# Designing a minibinder against a Nicotiana UPF0587 protein

The target is the UPF0587 protein GA18326-like from Nicotiana, or possibly one domain of it.

Target sequence: MKFLLQISAELENVCSLRPDGNGGVNSVTMPYFFHLNCEKCGEITDEQCTYLNQRVNHKGKTYNHVLKCKGCDRVGTVKLISGSGKEYTAADSGAYVPLMVFDVEGLLMHRYVFNGGWEVFPVSGNSIKVNLVGGGFVGDGVAPPVVRNLRSRFVRK

Starting binder sequence: VSEEQQQQQQQQRQYEQLERFYRQIERQYRRRQQQRQRRNSSSLSDDEIIYENQFQNFERLLRYFQQELQQGQRFSPETVRHFERLYRRLQ

The two are predicted to dock like this:
Amino acid sequence: MKFLLQISAELENVCSLRPDGNGGVNSVTMPYFFHLNCEKCGEITDEQCTYLNQRVNHKGKTYNHVLKCKGCDRVGTVKLISGSGKEYTAADSGAYVPLMVFDVEGLLMHRYVFNGGWEVFPVSGNSIKVNLVGGGFVGDGVAPPVVRNLRSRFVRK
Amino acid sequence: VSEEQQQQQQQQRQYEQLERFYRQIERQYRRRQQQRQRRNSSSLSDDEIIYENQFQNFERLLRYFQQELQQGQRFSPETVRHFERLYRRLQ
């Protein structure tokens, strides 16, 4: 089952917000943090982490992540599909923009978690690697870059 | 103690905590590899596959944060707590 991760933010004095590292929204160094729930028993997992280039072989197939439901011992799988994501720009401020497709088996997407791996590109000055765990970012200077009201959602495709 | 010194001390404590986590996890991984070799099995169970995946993800995340700390990045206490939660899942 496929879910589209979308994000929204309110930007001030910021040209764009994107995953840090080479490749932007296709960055292989971007850690994705999320919770899932078991399709069979509904148990919500602890926080999980994976990457676009993480490879796990399970029963002759390759996935980005594999886990077991603590409630029913069913094995679930996660595959990330790049290509649908867009850079979050100032023109997008306040709207939801696609980032990544999650293809999951035995699982449903519960929640995305903002954590490390983000970079802010201010209107003026150099880009800044940021941690968004607190729900935003406020920079320095006369016209500081601001990221606030961070939200995310999973939309079934 | 100046504001700069307080920030440098916090960064050093975060770096040392991450190093401690890495050493503890590496020891656990080495013990599991030794036990697997003694069983003389070439295939991995589902539990072993899941542990290997979690260990690889944790190791990548550790290296990422250590590199960012060496480049002067500062992390909130909340970021460190998330890292502690990931570490506990490998226990």

All structures and binding outcomes described here come from computation, and none has been measured.

1. The first mutant combines I50->V and R89->K. Binder I50, on helix 2, packs against target V66, L67 and K68, while R89, on helix 3, hydrogen-bonds to target Q48 and the E47 backbone. Computed binding goes up, and this becomes the parent sequence, on which further substitutions are made. V50 keeps the L67 contact, and K89 forms a salt bridge with target D46. The new charge pair may help, or the smaller valine may let the helix settle closer, since binder N53 now packs on target V66.

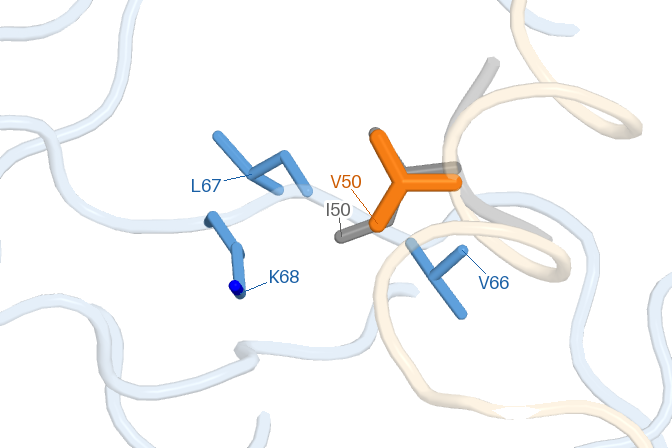
I50->V beside target V66, L67 and K68, with the old side chain gray, the new one orange and target residues blue. Each close-up shows one of several predicted models, with close polar atoms joined by dashes; the text counts only contacts that most of the models share.

2. Next come D47->N, N53->Q and Q73->D. On helix 2, binder D47 pairs with target K68, and N53 sits against target Q54, V56, H65 and V66. Loop residue Q73 rests on target K129. The mutant is a far poorer predicted binder, with no reliable docked arrangement. Neutralizing D47 removes a salt bridge, and glutamine may be too long for position 53, but their effects cannot be separated.

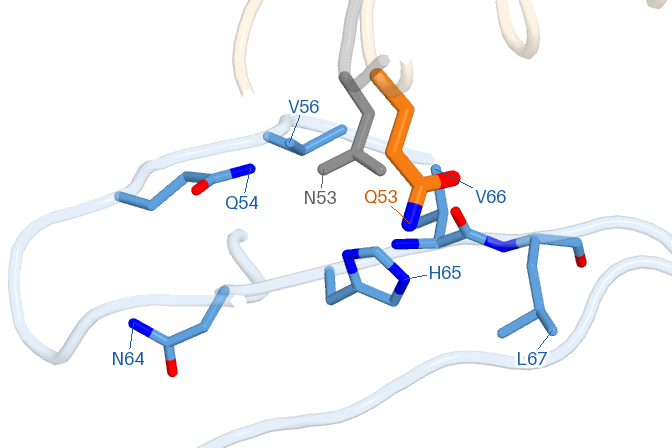
N53->Q overlaid on the parent's pose, near target Q54, V56, H65 and V66.

3. This mutant carries Y64->D, Q71->R and F75->M. Binder Y64, on helix 2, lies against target P31 and G116 and hydrogen-bonds to the G117 backbone. Q71 bonds to target K129, and F75 has no consistent partner. The set is predicted to be very harmful, leaving the binder's placement uncertain. Aspartate gives up the ring's packing and puts negative charge near target D20, while R71 could repel target K129.

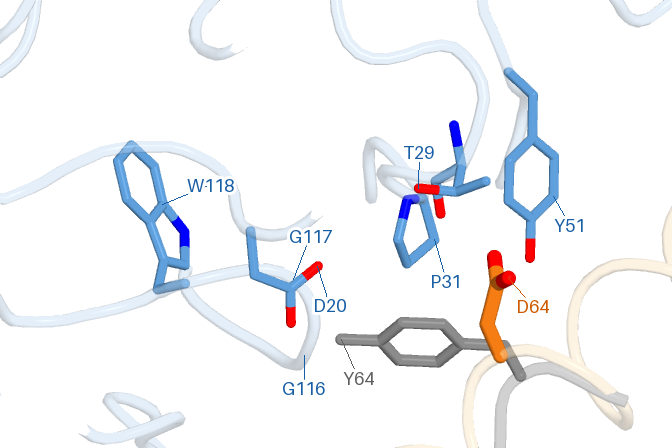
Y64->D overlaid on the parent's pose, near target D20, P31, G116 and G117.

4. E78->R and T79->S alter neighbors on helix 3, where binder E78 packs on target V133 and T79 hydrogen-bonds to target N115. Computed binding falls sharply, and no convincing complex emerges. Serine keeps threonine's hydroxyl but lacks its methyl group, which might matter for packing. The charge reversal at 78 could also be responsible.

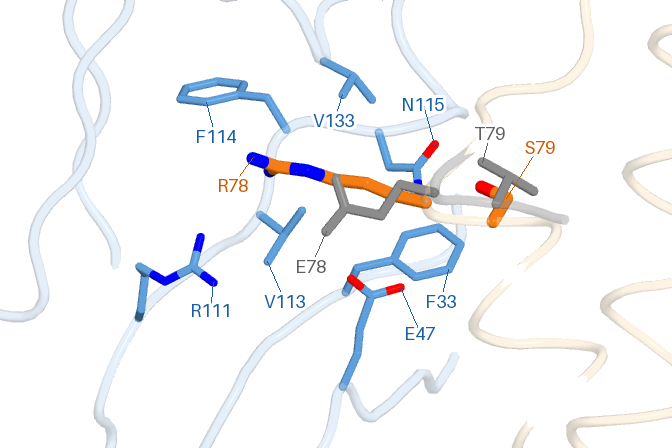
E78->R and T79->S overlaid on the parent's pose, near target F33, E47, N115 and V133.

5. The substitutions here are I49->L, R60->K and R85->S. Binder I49 touches target H58, R60 engages target Y51, N53 and the V28 backbone, and R85 forms a salt bridge with target E47. Together they are predicted to be harmless, but bring no clear gain, so the parent sequence stays. L49 adds contacts with target V56 and V66, K60 lies along target Y51, N53 and Q54, and S85 only grazes target D46. Extra packing may offset the lost salt bridge.

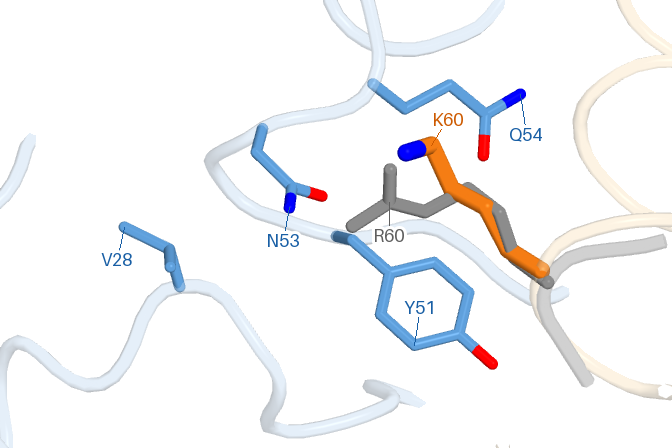
R60->K beside target V28, Y51, N53 and Q54.

6. N57->T is paired with E78->R. Binder N57, on helix 2, hydrogen-bonds to target Q54, H65 and the C49 backbone, and E78 leans on target V133. The mutant underperforms badly in silico and has no trustworthy binding mode. Threonine may not reproduce the asparagine's bonds in this setting, or arginine may fit poorly here, but there are no modelled contacts to settle the matter.

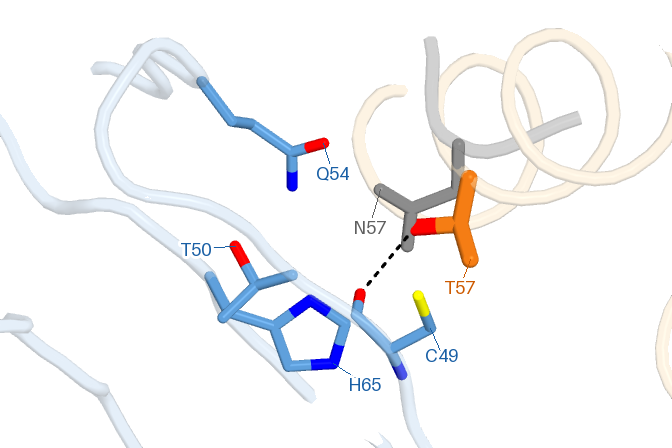
N57->T beside target C49, T50, Q54 and H65.

7. Now N53->V, E78->Y and R85->H arrive together. Binder N53 makes hydrogen bonds and packing contacts around target Q54, V56, H65 and V66, E78 touches target V133, and R85 pairs with target E47. This combination is predicted to strengthen binding and becomes the parent sequence. V53 packs on target V56 and H65, a largely nonpolar spot that plausibly suits valine. Y78 covers target N131 and V133, with its backbone bonding to target N115, and H85 hydrogen-bonds to target D46. Any of the three could contribute.

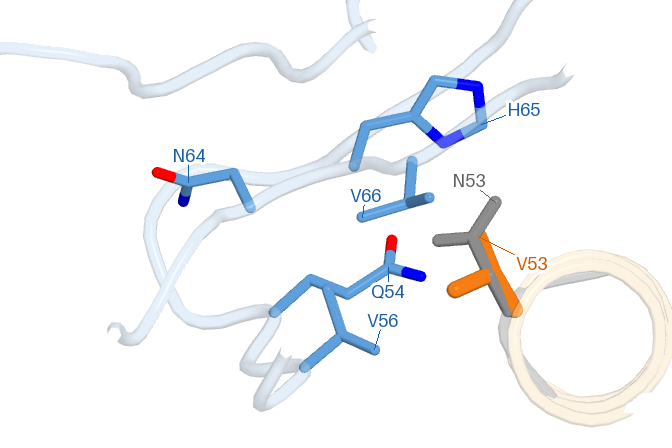
N53->V beside target Q54, V56, H65 and V66.

8. This mutant has I49->V, N57->T and Y78->R. Binder I49 rests on target H58 and V66, N57 bonds to target Q54 and the C49 backbone, and Y78 covers target N131 and V133. It outperforms the parent sequence in silico and replaces it. V49 keeps the same partners, while T57 retains its predecessor's hydrogen bonds and also packs on target C49. R78 forms a salt bridge with target E47 and stretches across target V113, N115 and V133.

The same T57 and R78 fared badly in mutant 6, which differs only at positions 49, 53 and 85, so their value depends on context. One possibility is that replacing R85 freed target E47 to pair with R78.

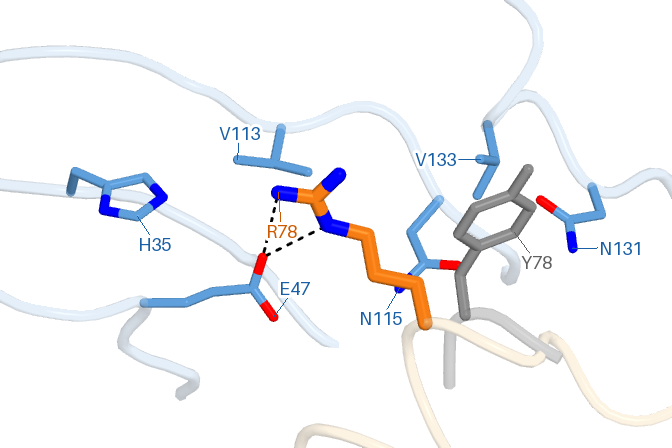
Y78->R beside target E47, V113, N115, N131 and V133.

9. R60->Q and Q73->R remove one arginine and add another. Binder R60 runs along target Y51, N53 and Q54, hydrogen-bonding to that asparagine, and Q73 touches target K129. The result is a much poorer predicted binder that finds no dependable pose. Glutamine may lack the reach or charge that arginine and lysine offer at 60, and R73 brings positive charge toward a target lysine.

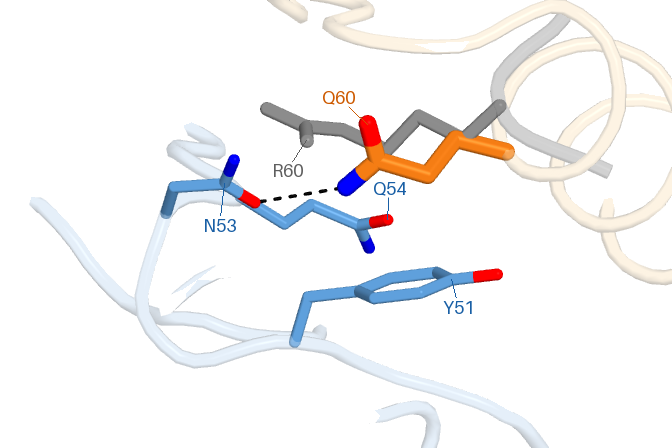
R60->Q beside target Y51, N53 and Q54.

10. Q54->R, L61->Q and Y64->Q all lie on helix 2. Binder Q54 has no regular target contact, L61 brushes target C49 and Y51, and Y64 engages target P31 and the G117 backbone. They are predicted to weaken binding severely, and the docking becomes unreliable. Replacing leucine and tyrosine with glutamines probably strips useful nonpolar surface from this end of the helix.

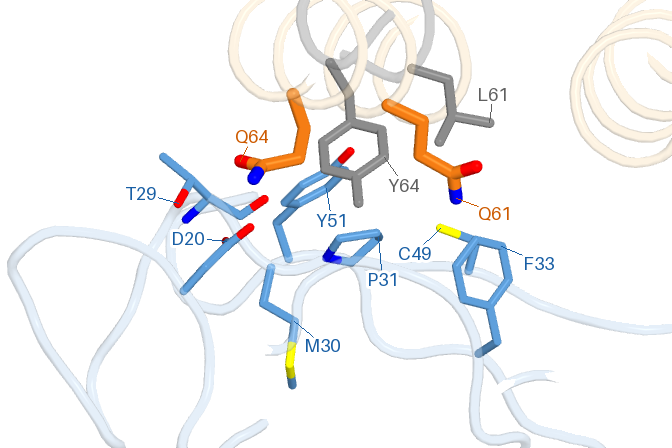
Y64->Q and L61->Q overlaid on the parent's pose, near target P31, F33, C49 and Y51.

11. Next are E52->A, S76->A and R78->I. Binder E52 hardly reaches target V56, loop residue S76 hydrogen-bonds to target N115 and N131, and R78 pairs with target E47. Computed binding goes down steeply. A52 has no lasting contact, A76 keeps only a backbone bond to target N131, and I78 packs on target F33 and G116 instead. Binder T57 also loses its bond to target C49. Without the serine hydroxyl and the salt bridge, the binder seems to shift to a less favorable position.

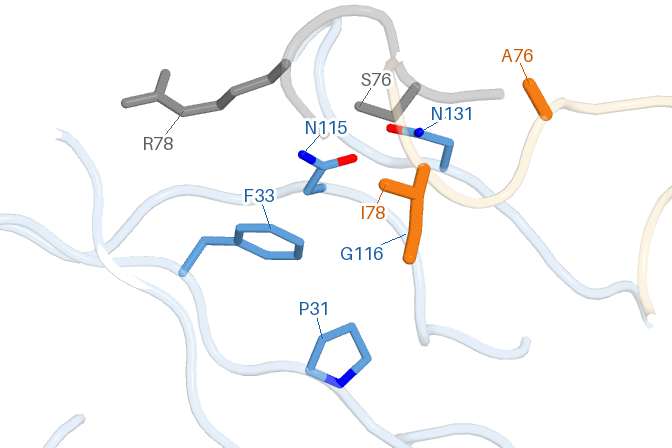
R78->I and S76->A near target F33, N115, G116 and N131, with the parent overlaid on the mutant's pose.

12. The mutant combines Q56->M, T57->S and S76->A. Binder Q56 packs on target Q54 and bonds to the R55 backbone, T57 holds target C49 and Q54, and S76 bonds to target N115 and N131. It does far worse in silico, with no credible placement on the target. Methionine and alanine cannot replace the side-chain hydrogen bonds, and serine offers less packing surface, so several small losses may add up.

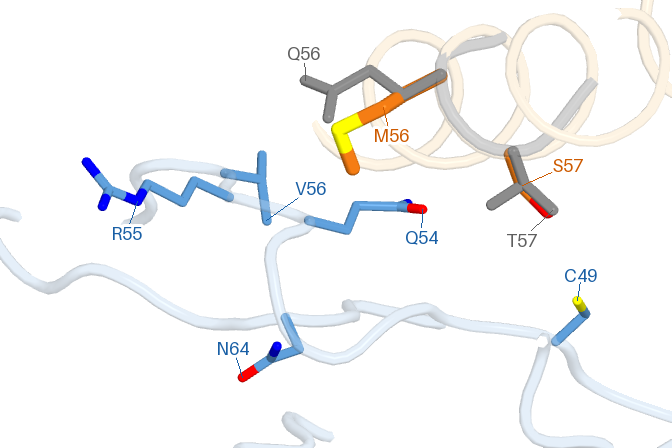
Q56->M and T57->S overlaid on the parent's pose, near target C49, Q54, R55 and V56.

13. Q56->L, Y64->D and T79->Q span both helices. Binder Q56 contacts target Q54 and R55, Y64 contacts target P31 and G117, and T79 packs on target F33 while bonding to N115. The trio is predicted to be very harmful, and the complex is poorly defined. As in mutant 3, aspartate at 64 is a suspect. Leucine also gives up a hydrogen bond, and glutamine may crowd the site at 79.

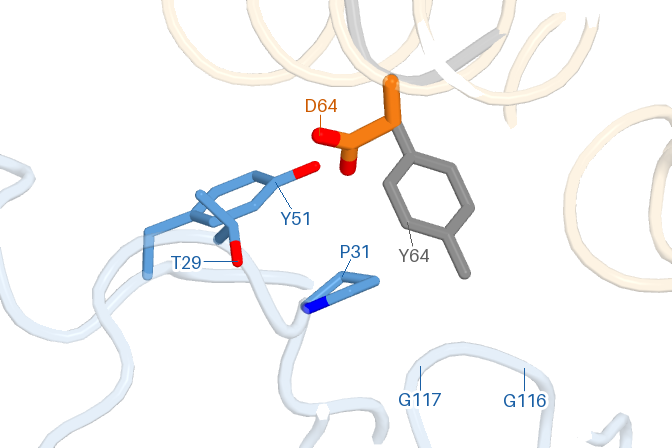
Y64->D overlaid on the parent's pose, near target P31, Y51, G116 and G117.

14. Here the substitutions are Y64->F, R78->S and H82->Y. Binder Y64 bonds to the target G117 backbone, and R78 pairs with target E47. H82, on helix 3, nestles among target F33, E47, Q48 and C49, hydrogen-bonding to E47. This is a poorer predicted binder. F64 packs on target G117 but cannot hydrogen-bond to it, and S78 bonds only to target N115. Y82 keeps the histidine's neighbors and bonds to the target E47 and C49 backbones, so the losses at 64 and 78 seem the likelier cause.

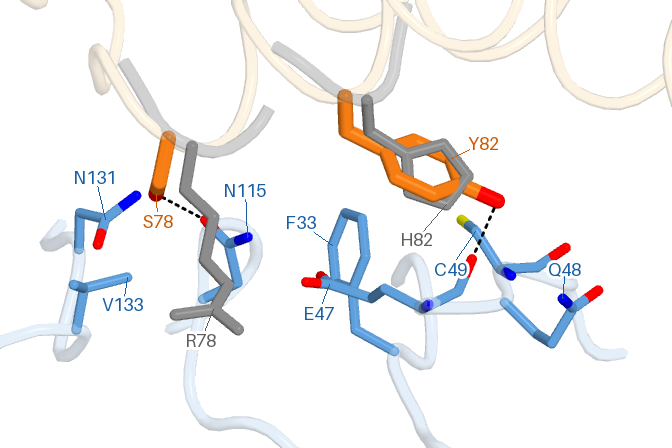
H82->Y and R78->S beside target F33, E47, Q48, C49 and N115.

15. V53->S, L61->Q and Y64->R make helix 2 more polar. Binder V53 packs on target V56, H65 and V66, L61 skims target C49 and Y51, and Y64 lies on target P31. Computed binding drops a long way. S53 hydrogen-bonds to target Q54, H65 and V66, Q61 touches target F33, and R64 forms a salt bridge with target D20. These contacts apparently fail to repay the lost valine and tyrosine packing and binder R60's reduced contact with target N53.

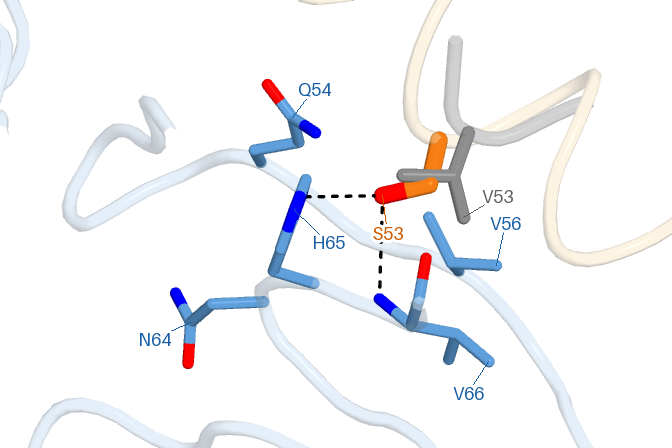
V53->S beside target Q54, V56, H65 and V66.

16. This mutant brings Q56->Y, R60->H and H82->V. Binder Q56 and R60 together cover target Y51, N53, Q54 and R55, while H82 sits against target F33 and E47 through C49. The substitutions are predicted to weaken binding greatly, and no firm pose is found. Rings may fit poorly where flexible side chains followed the target loop, and valine can neither fill the histidine's place nor keep its hydrogen bond.

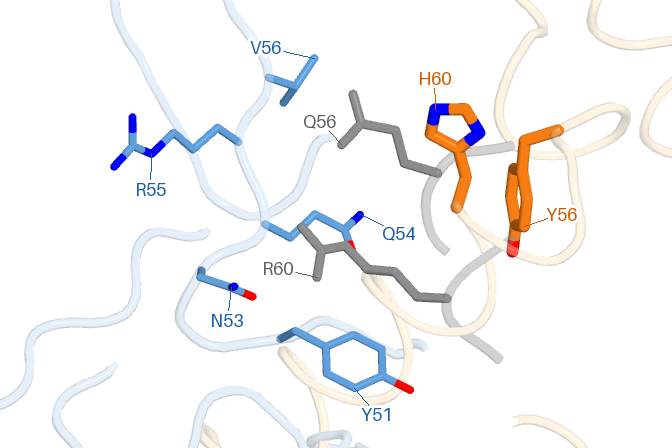
R60->H and Q56->Y overlaid on the parent's pose, near target Y51, N53, Q54 and R55.

17. V50->I restores a starting residue, alongside T79->S and K89->Q. Binder V50 packs on target V66, L67 and K68, T79 contacts target F33 and N115, and K89 pairs with target D46. The mutant underperforms by a wide margin in silico. I50 keeps the same partners, but S79 scarcely meets its own, and Q89 merely brushes target K70. Binder R60 also loses packing on target N53 and Q54. The missing salt bridge and looser fit at 79 are plausible causes.

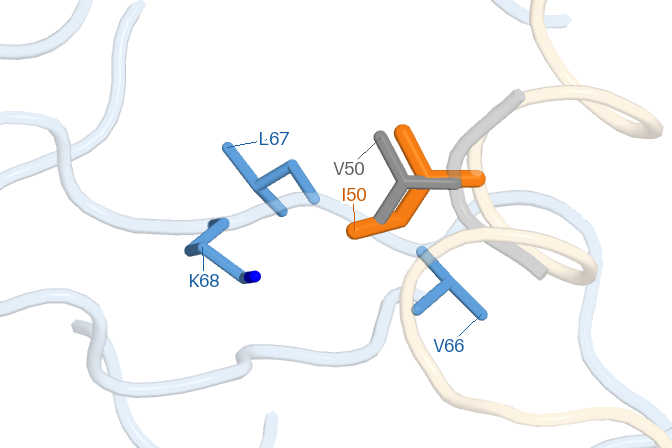
V50->I beside target V66, L67 and K68.

18. D47->V is joined by V53->S and H82->S. Binder D47 forms a salt bridge with target K68, V53 rests on target V56, H65 and V66, and H82 lies between target F33 and the E47 to C49 stretch. Predicted binding is far weaker, with no well-defined complex. The mutant removes a charge pair and shrinks two packed side chains, and each loss could matter.

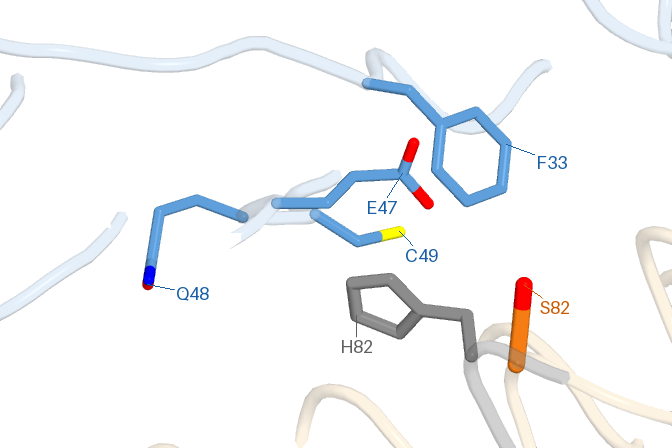
H82->S overlaid on the parent's pose, near target F33, E47, Q48 and C49.

The best design is mutant 8, a far better predicted binder than the start, with a confidently modelled interface. It carries I49->V, I50->V, N53->V, N57->T, E78->R, R85->H and R89->K.

Final binder sequence: VSEEQQQQQQQQRQYEQLERFYRQIERQYRRRQQQRQRRNSSSLSDDEVVYEVQFQTFERLLRYFQQELQQGQRFSPRTVRHFEHLYRKLQ

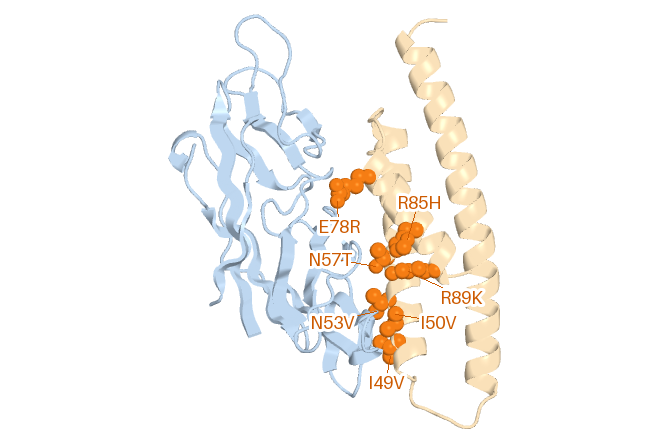
The whole final complex, with the target pale blue, the binder pale orange and side chains that differ from the start as orange spheres.

What does this target want? Every mutant changes several residues, so preferences at single positions are inferences. On binder helix 2, the predictions favor compact valines at 49, 50 and 53, against target V56, H58 and H65 through K68. Binder D46 bonds to target H58, and an acidic residue at 47 meets target K68. Further along, they favor Q56 and T57 for hydrogen bonds to the target backbone, a long basic side chain at 60, and tyrosine at 64 to both pack on target P31 and bond to G117.

In the binder's loop and helix 3, the predictions favor the hydroxyl-bearing S76 and T79 beside target N115, and a ring that can hydrogen-bond at 82, next to target F33. The target's acidic D46 and E47 are well served by binder R78, H85 and K89, although R78 appears in an improved design only alongside the other retained substitutions.

The predictions argue against removing the charge at binder positions 47 or 89, placing serine at 53 or 79, and giving up the ring at 64 or 82. Positive charge at binder 71 or 73, near target K129, also looks best avoided.